Mutational analysis of a minibinder designed against a bacterial TOBE domain protein

The target was a bacterial TOBE domain protein, with the sequence: MKLSARNQLTGVIELVEQGQVNSEIYVKLNSGYTIVSVITNNAVKNLDLKIDDIVTVIFKSSCVLITTDVSLNISARNKLQGSVENIYLGSVTAEVEIDIGNKERVIAVITASSIKNLHIKIGNSVSAIIKATDVMIGK

The site of interest was a surface of β-strands and adjoining loops, bearing a mixture of hydrophobic, polar and charged side chains. The starting design was a 69-residue minibinder of two helices joined by a loop: DRLRELRRERRRFFQRIRDAFRAREARQRAAGDTSPPRFESGERSLLRAARRQYRRVGRQIRAEERRQQ

This is the structural model for those sequences.
């Protein structure tokens, strides 16, 4: 897809759970992780999202949080553990490429000070945290 | 009628699939595990069967809707 969002991951819908206004879309990624997206019921209808559909999971690199605390307990639905593959450190921000398994990658853009304060280095194990409401689905 | 019965059947298979996902999430939360979530082997077999039936009934619903226009 031609989008400015840095994260565009192909996956297969495992479940569509409809609520009153919004639906939860469960998508299995190549890494084996299930990522959850929360979108409006109208979006589900307009895209005709069904179990077994091949879709693109879409989210901005700025919406990805990084933690080194594996026991972190927060309300965000998506926690993808991986290893830091690359870091592109600038003066204000840093781009971090995280290998989440099976040649699948998540890109985060965080502050340069966060790289330093969390001691994030290539090869380290980290978790990428993404809110379900920040995840879009493309078909 | 036929559509009502098919939709009821599809919902039962959907509930089995949802229950498996909720059980997996509950186990992962209890363990504090951040690894890729896994189904147990018995769950995988039941889930495969439920997903097959869900898709089959879904096809039958679409065919019946076309007949009724």
């Amino acid at each position: 897809m031609k989008l400015s969002a840095r994260n565009q991951l192909t996956g297969v819908i495992e479940l569509v759970e409809q609520g009153q206004v919004n639906s939860e879309i469960y998508v299995k990624l190549n890494s084996g992780y299930t990522i959850v997206s929360v979108i409006t019921n109208n979006a589900v209808k307009n895209l005709d999202l069904k179990i077994d559909d091949i879709v693109t999971v879409i989210f901005k690199s700025s919406c990805v949080l990084i933690t080194t605390d594996v026991s972190l307990n927060i309300s965000a639905r998506n926690k993808l553990q991986g290893s830091v593959e690359n870091i592109y450190l600038g003066s204000v921000t840093a781009e971090v490429e995280i290998d989440i398994g099976n040649k699948e990658r998540v890109i985060a853009v965080i502050t340069a000070s966060s790289i330093k304060n969390l001691h994030i280095k290539i090869g380290n194990s980290v978790s990428a945290i993404i809110k379900a409401t920040d995840v879009m689905i493309g078909k | 009628d036929r559509l009502r019965e098919l939709r009821r059947e599809r919902r039962r298979f959907f509930q089995r699939i949802r229950d498996a996902f909720r059980a997996r999430e509950a186990r992962q939360r209890a363990a504090g595990d951040t690894s890729p979530p896994r189904f147990e082997s018995g769950e995988r077999s039941l889930l495969r069967a439920a997903r097959r039936q869900y898709r089959r009934v879904g096809r039958q619903i679409r065919a019946e809707e076309r007949r009724q226009q």

All structures and changes in binding described here came from computational prediction, not from laboratory measurement. Each variant was made from, and compared with, the best design up to that point, termed the template.

The first variant carried Arg18→Gly and Arg22→Gly in the binder's first helix. Neither arginine had assignable contacts, because the starting design could not be placed reliably on the target. Introducing the two glycines lowered the predicted affinity, and they were discarded. Placement remained uncertain, so contacts offered no explanation, although glycine generally destabilizes helices.

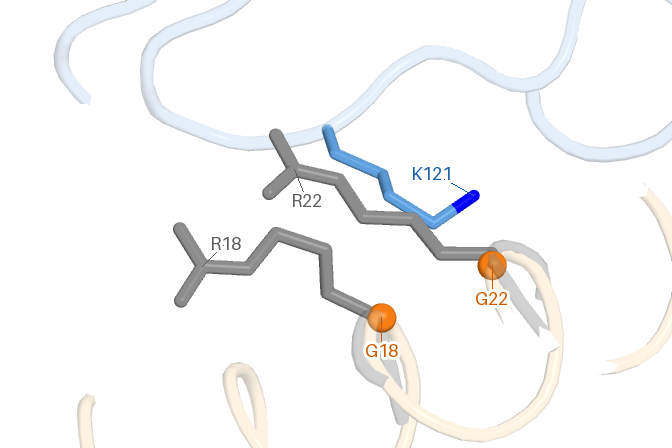
Arg18→Gly and Arg22→Gly near target Lys121, with old side chains in gray, new ones in orange and the target in blue. These views use one predicted model apiece and draw its polar contacts as dashes; the text goes by what most predictions agree on, which may be fewer bonds.

Ser35→Gly altered a residue in the binder's loop whose contacts were likewise undefined. This variant was predicted to be a better binder than the starting design and became the template. The complex could now be modelled with confidence, yet Gly35 made no consistent contact with the target. Glycine may have let the loop adopt a backbone conformation less accessible to serine.

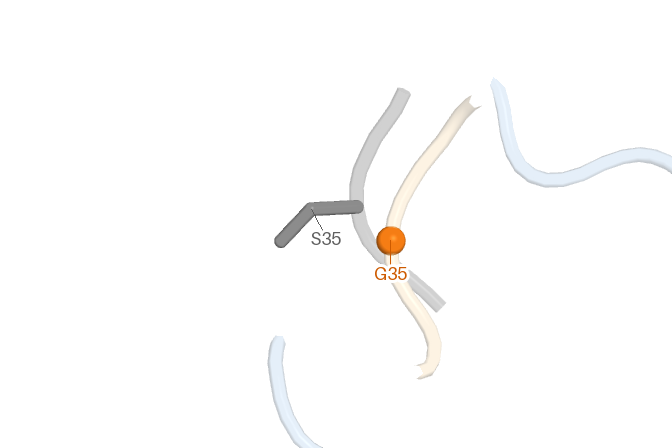
Ser35→Gly in the binder's loop, with no target residue close enough to be drawn.

Phe21→Leu was evaluated next, at a first-helix position that rested against target Glu14, Leu15 and Tyr26. This binder was predicted to bind far more weakly than the template and was set aside. It no longer had a well-defined position on the target, suggesting that hydrophobicity alone was insufficient here.

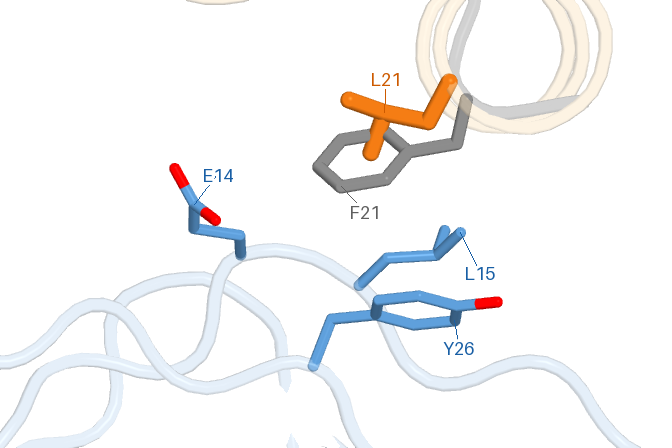
Phe21→Leu beside target Glu14, Leu15 and Tyr26.

Phe21→Ile replaced the same ring over target Glu14, Leu15 and Tyr26. Introducing isoleucine raised the predicted affinity, and the mutation was carried forward. Ile21 kept all three contacts while the binder shifted. Binder Arg24 gained a salt bridge to target Glu14, and binder Glu25 and Gln28 met target Tyr26 and Tyr33, respectively, although binder Phe14 left target Ile51 and some loop contacts lapsed. Since leucine and isoleucine are isomers, shape probably made the difference, with branching near the backbone better suited to this patch.

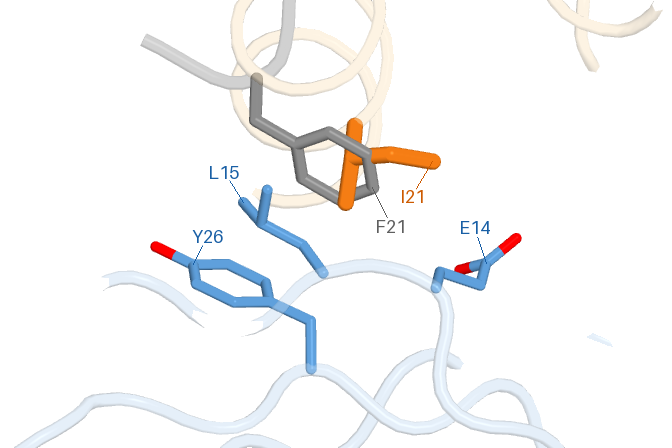
Phe21→Ile beside target Glu14, Leu15 and Tyr26.

In the second helix, Tyr54→Asp replaced a ring that lay against target Ile51. The variant was predicted to be a far worse binder than the template and was rejected. No reliable binding arrangement remained. A short, charged aspartate would presumably cover isoleucine poorly and be costly to withdraw from water.

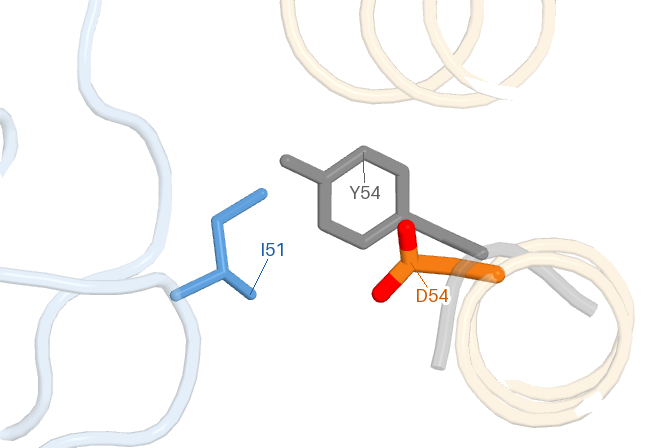
Tyr54→Asp beside target Ile51.

Pro36→Tyr was evaluated in the loop, where the proline contacted target Gly32 and Tyr33. Modelled binding was much weaker than the template's, so proline stayed. The tyrosine preserved both contacts and hydrogen-bonded to the backbone of target Gly32, while binder Asp33 gained a salt bridge to target Lys79. However, binder Gln28 lost contacts with target Tyr33 and Thr34, and binder Arg18 lost its packing against target Glu17. Proline's rigidity may have mattered more than the added bonds.

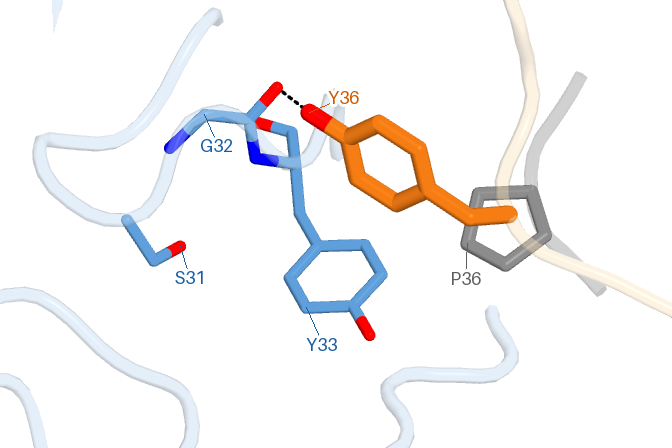
Pro36→Tyr with target Ser31, Gly32 and Tyr33.

Tyr54→His returned to the binder residue covering target Ile51. Introducing histidine left the predicted affinity about the same, and the template was unchanged. His54 still lay against target Ile51, and the binder shifted, trading some contacts for others, including a renewed one between its Phe14 and that isoleucine. Taken with the aspartate result, this suggested that a ring was useful here but need not be tyrosine's.

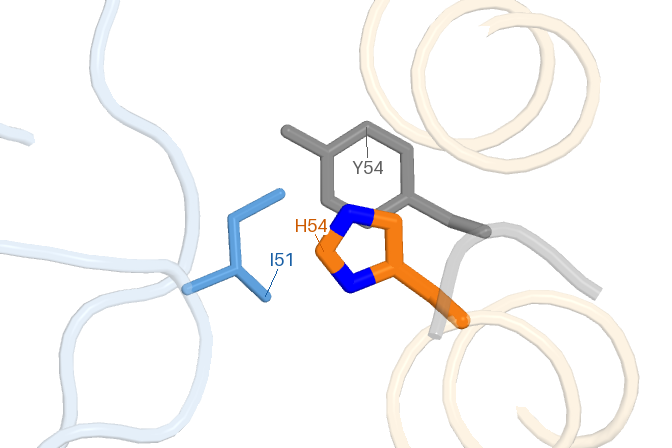
Tyr54→His beside target Ile51.

Arg22→Glu and Arg51→Ile were made together. Binder Arg22 had formed a salt bridge with target Glu17 and touched target Tyr26, while Arg51, in the second helix, had paired with target Asp52. The variant was predicted to be a much poorer binder than the template and was dropped. It could not be positioned with confidence. Both mutations removed positive charge facing acidic residues, and the new glutamate may have repelled target Glu17, but their effects could not be separated.

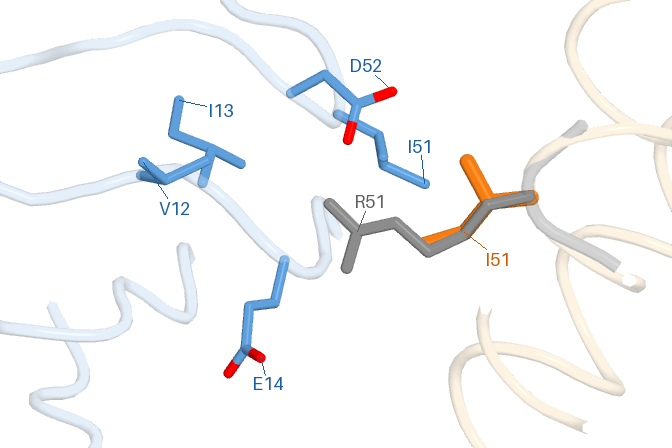
Arg51→Ile with target Val12, Ile13, Glu14, Ile51 and Asp52.

Ile17→Val and Arg29→Gly were evaluated jointly in the first helix. Binder Ile17 had contacted target Ile51, whereas binder Arg29 had sat near the like charge of target Arg77. This binder was expected to bind more weakly than the template and was not kept. Val17 only grazed target Glu14 and Leu15, and Gly29 scarcely reached target Val70. Lost hydrophobic contact or a less stable helix may have outweighed any relief from repulsion.

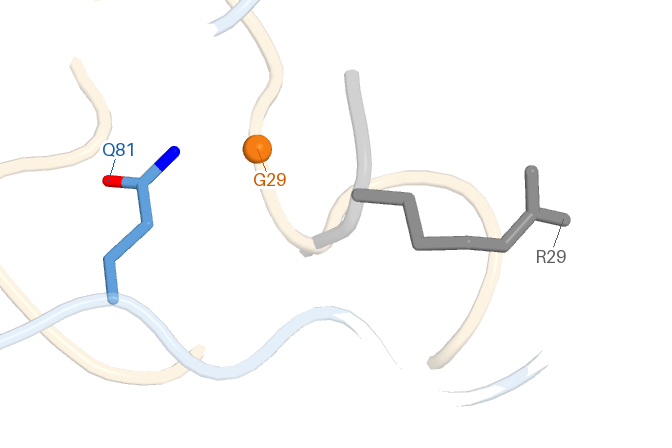
Arg29→Gly near target Gln81.

The next variant combined Arg18→Leu with Ile21→Tyr. Binder Arg18 had lain across target Leu15 and Glu17, forming a salt bridge with the latter, and binder Ile21 had covered target Glu14, Leu15 and Tyr26. Introducing the pair sharply lowered the predicted affinity, and neither was retained. The binder's placement became uncertain. Tyrosine may have crowded the patch that isoleucine fitted, and leucine could not replace the salt bridge, but either mutation could have been responsible.

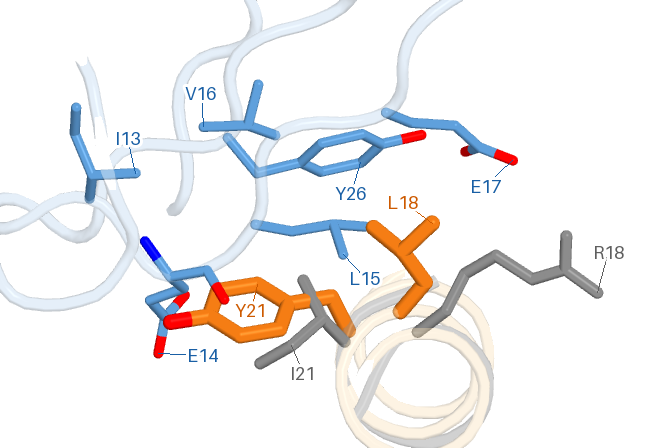
Ile21→Tyr and Arg18→Leu with target Ile13 to Glu17 and Tyr26.

Arg18→Lys was paired with Gln28→Val. The arginine had engaged target Leu15 and Glu17, while the glutamine, further along the first helix, had touched target Tyr33 and Thr34 and hydrogen-bonded to the latter's backbone. The variant was modelled as a worse binder than the template and was discarded. Lys18 kept the salt bridge and the contact with target Leu15, but Val28 found no steady partner, and binder Glu25 lost contacts with target Tyr26 and Arg77. Loss of the glutamine's interactions was a plausible cause, though it was not tested alone.

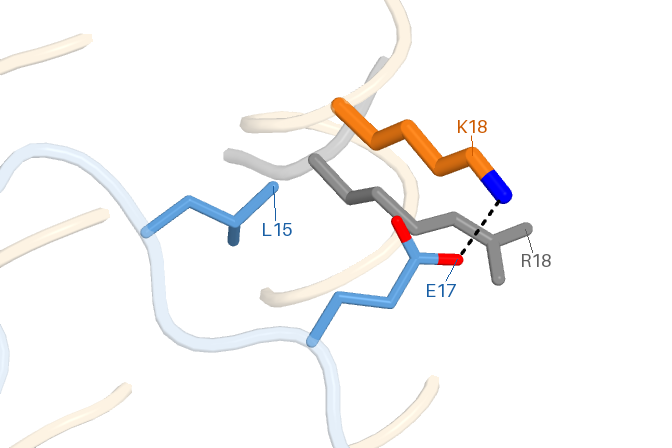
Arg18→Lys beside target Leu15 and Glu17.

Phe14→Tyr and Pro37→Ser were then evaluated. In the first helix, Phe14 had rested on target Leu15, and in the loop, Pro37 had only brushed target Gly32. This binder was predicted to bind more strongly than the template and replaced it. Tyr14 contacted target Leu15 and Ile51 and hydrogen-bonded to the backbone of target Val16. Ser37 touched target Lys28, made a backbone-to-backbone hydrogen bond with target Gly32, and bonded to both the backbone and side chain of target Thr34. Binder Gln28 meanwhile lost its contacts with target Tyr33 and Thr34. Both new residues appeared to satisfy exposed backbone groups, so neither could be given sole credit.

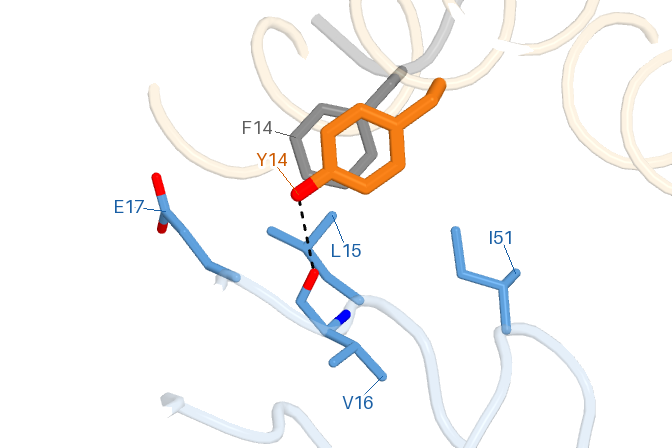
Phe14→Tyr with target Leu15, Val16, Glu17 and Ile51.

Arg22→His and Thr34→Asn followed. Binder Arg22 had formed a salt bridge with target Glu17, and the binder's own Thr34, in the loop, had made only glancing contact with target Tyr33, Val70, Lys79 and Gln81. Introducing both raised the computed affinity, giving a new template. His22 hydrogen-bonded to target Glu17, while Asn34 bonded to the backbone of target Val70 and settled against target Lys79 and Gln81. Firmer anchoring of the loop may have contributed, and a salt bridge from binder position 22 appeared dispensable.

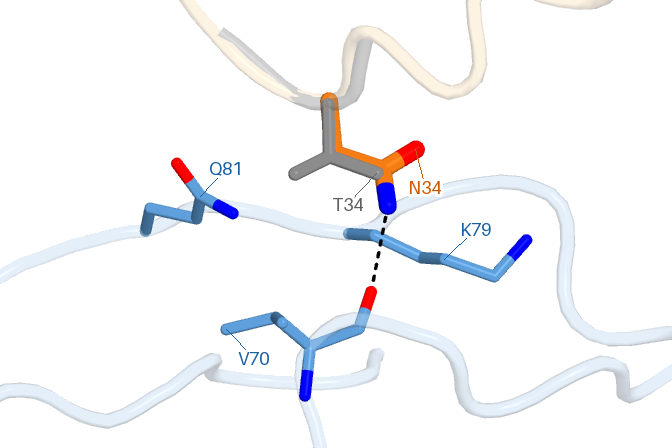
Binder Thr34→Asn with target Val70, Lys79 and Gln81.

Pro36→Tyr was tried again in the remodelled loop, where proline still lay against target Gly32 and Tyr33. The variant was predicted to be a worse binder than the template and was rejected. Tyr36 kept only the contact with target Tyr33. Setbacks in two different loop sequences supported the inference that proline's compact, constrained ring suited this position.

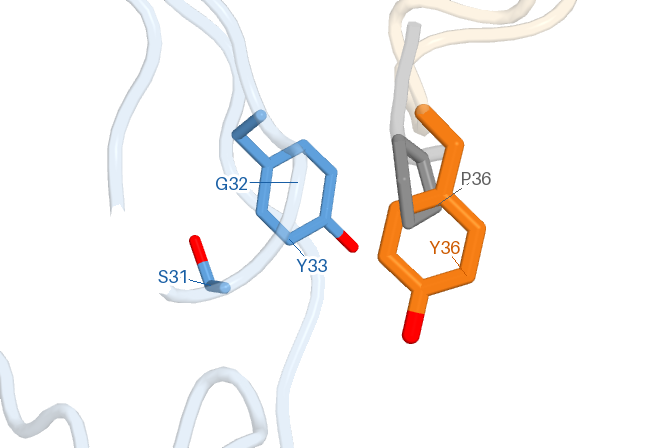
Pro36→Tyr beside target Ser31, Gly32 and Tyr33.

Arg18→Tyr was evaluated alone, replacing a side chain that touched target Leu15 and formed a salt bridge with target Glu17. This binder was expected to bind about as strongly as the template, which was retained. Tyr18 lay against both target residues, so its broad ring may have compensated for the lost charge pair.

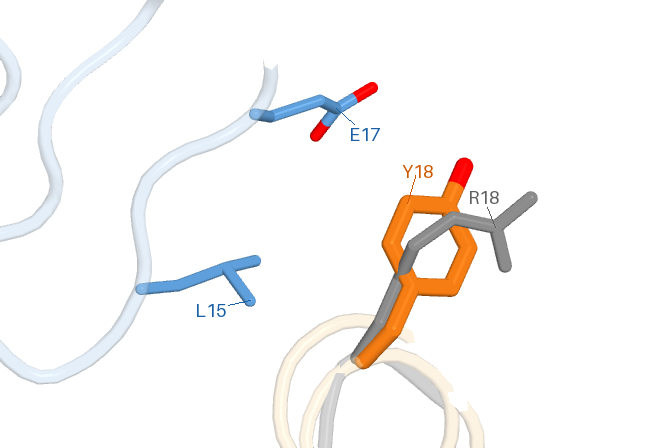
Arg18→Tyr beside target Leu15 and Glu17.

Glu25→Val and Pro36→Val changed a first-helix residue that contacted target Tyr26 and the loop residue that contacted target Gly32 and Tyr33. Introducing the two valines lowered the predicted affinity, and both were dropped. Val25 reached target Tyr26 and Thr34, but Val36 made no lasting contact. The binder also shifted, drawing its Tyr14 and Ile17 away from target Ile51. This was consistent with a role for the proline, although Val25 might also have contributed.

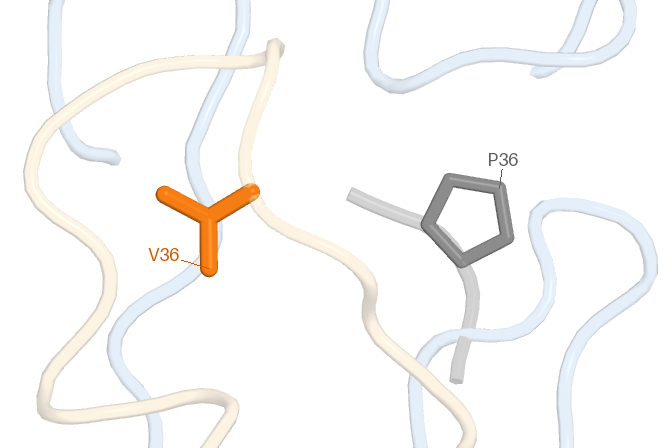
Pro36→Val, with no target residue close enough to be drawn.

Gln15→Asn was combined with Arg51→Leu. Binder Gln15, in the first helix, had no regular target partner, whereas binder Arg51 had formed a salt bridge with target Asp52. The variant was predicted to be a better binder than the template and was adopted. Asn15 remained without a partner, Leu51 only skimmed target Ile51, and binder Arg18 regained packing against target Glu17. These contacts did not clearly explain the gain, but they suggested that losing this salt bridge had not by itself caused the earlier decline with Arg22→Glu and Arg51→Ile.

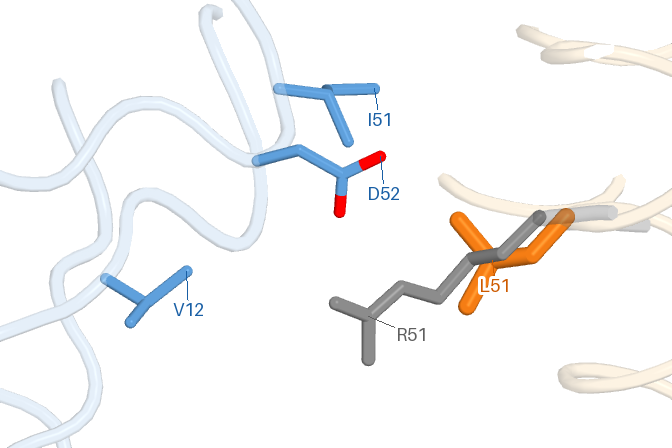
Arg51→Leu with target Val12, Ile51 and Asp52.

This last variant was the best overall and was predicted to bind far better than the starting design. It carried Phe14→Tyr, Gln15→Asn, Phe21→Ile, Arg22→His, Thr34→Asn, Ser35→Gly, Pro37→Ser and Arg51→Leu, giving the sequence: DRLRELRRERRRFYNRIRDAIHAREARQRAAGDNGPSRFESGERSLLRAALRQYRRVGRQIRAEERRQQ

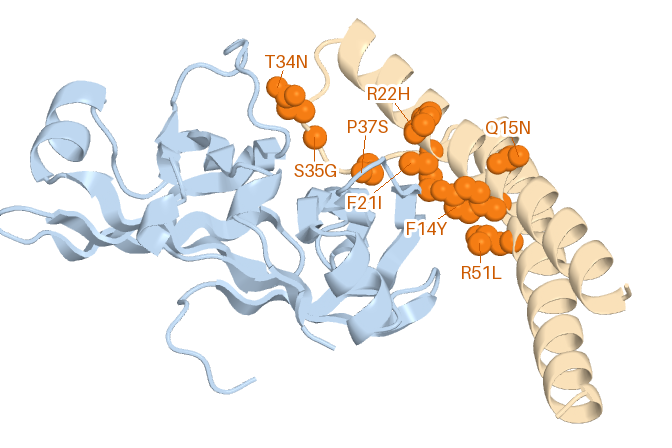
The final complex, with the target in pale blue, the binder in pale orange and side chains that differ from the start as orange spheres.

Taken together, the predictions favored a binder that covered target Leu15, Tyr26 and Ile51 and supplied polar partners around them. On the binder, this meant isoleucine at positions 17 and 21, a ring such as tyrosine or histidine at 54, a large side chain such as arginine or tyrosine at 18, and a tyrosine at 14 able to reach the target backbone. Binder His22, Arg24 and Arg55 met the target's acidic Glu17, Glu14 and Asp52, respectively. The favored loop combined glycine at 35 and proline at 36 with small hydrogen-bonding residues, asparagine at 34 and serine at 37.

The predictions argued against leucine at binder position 21, aspartate at 54 and tyrosine in place of Pro36. With less certainty, because the mutations came in pairs, they also disfavored glycine in the first helix, valine at 17 or 36, tyrosine at 21 and a negative charge facing target Glu17.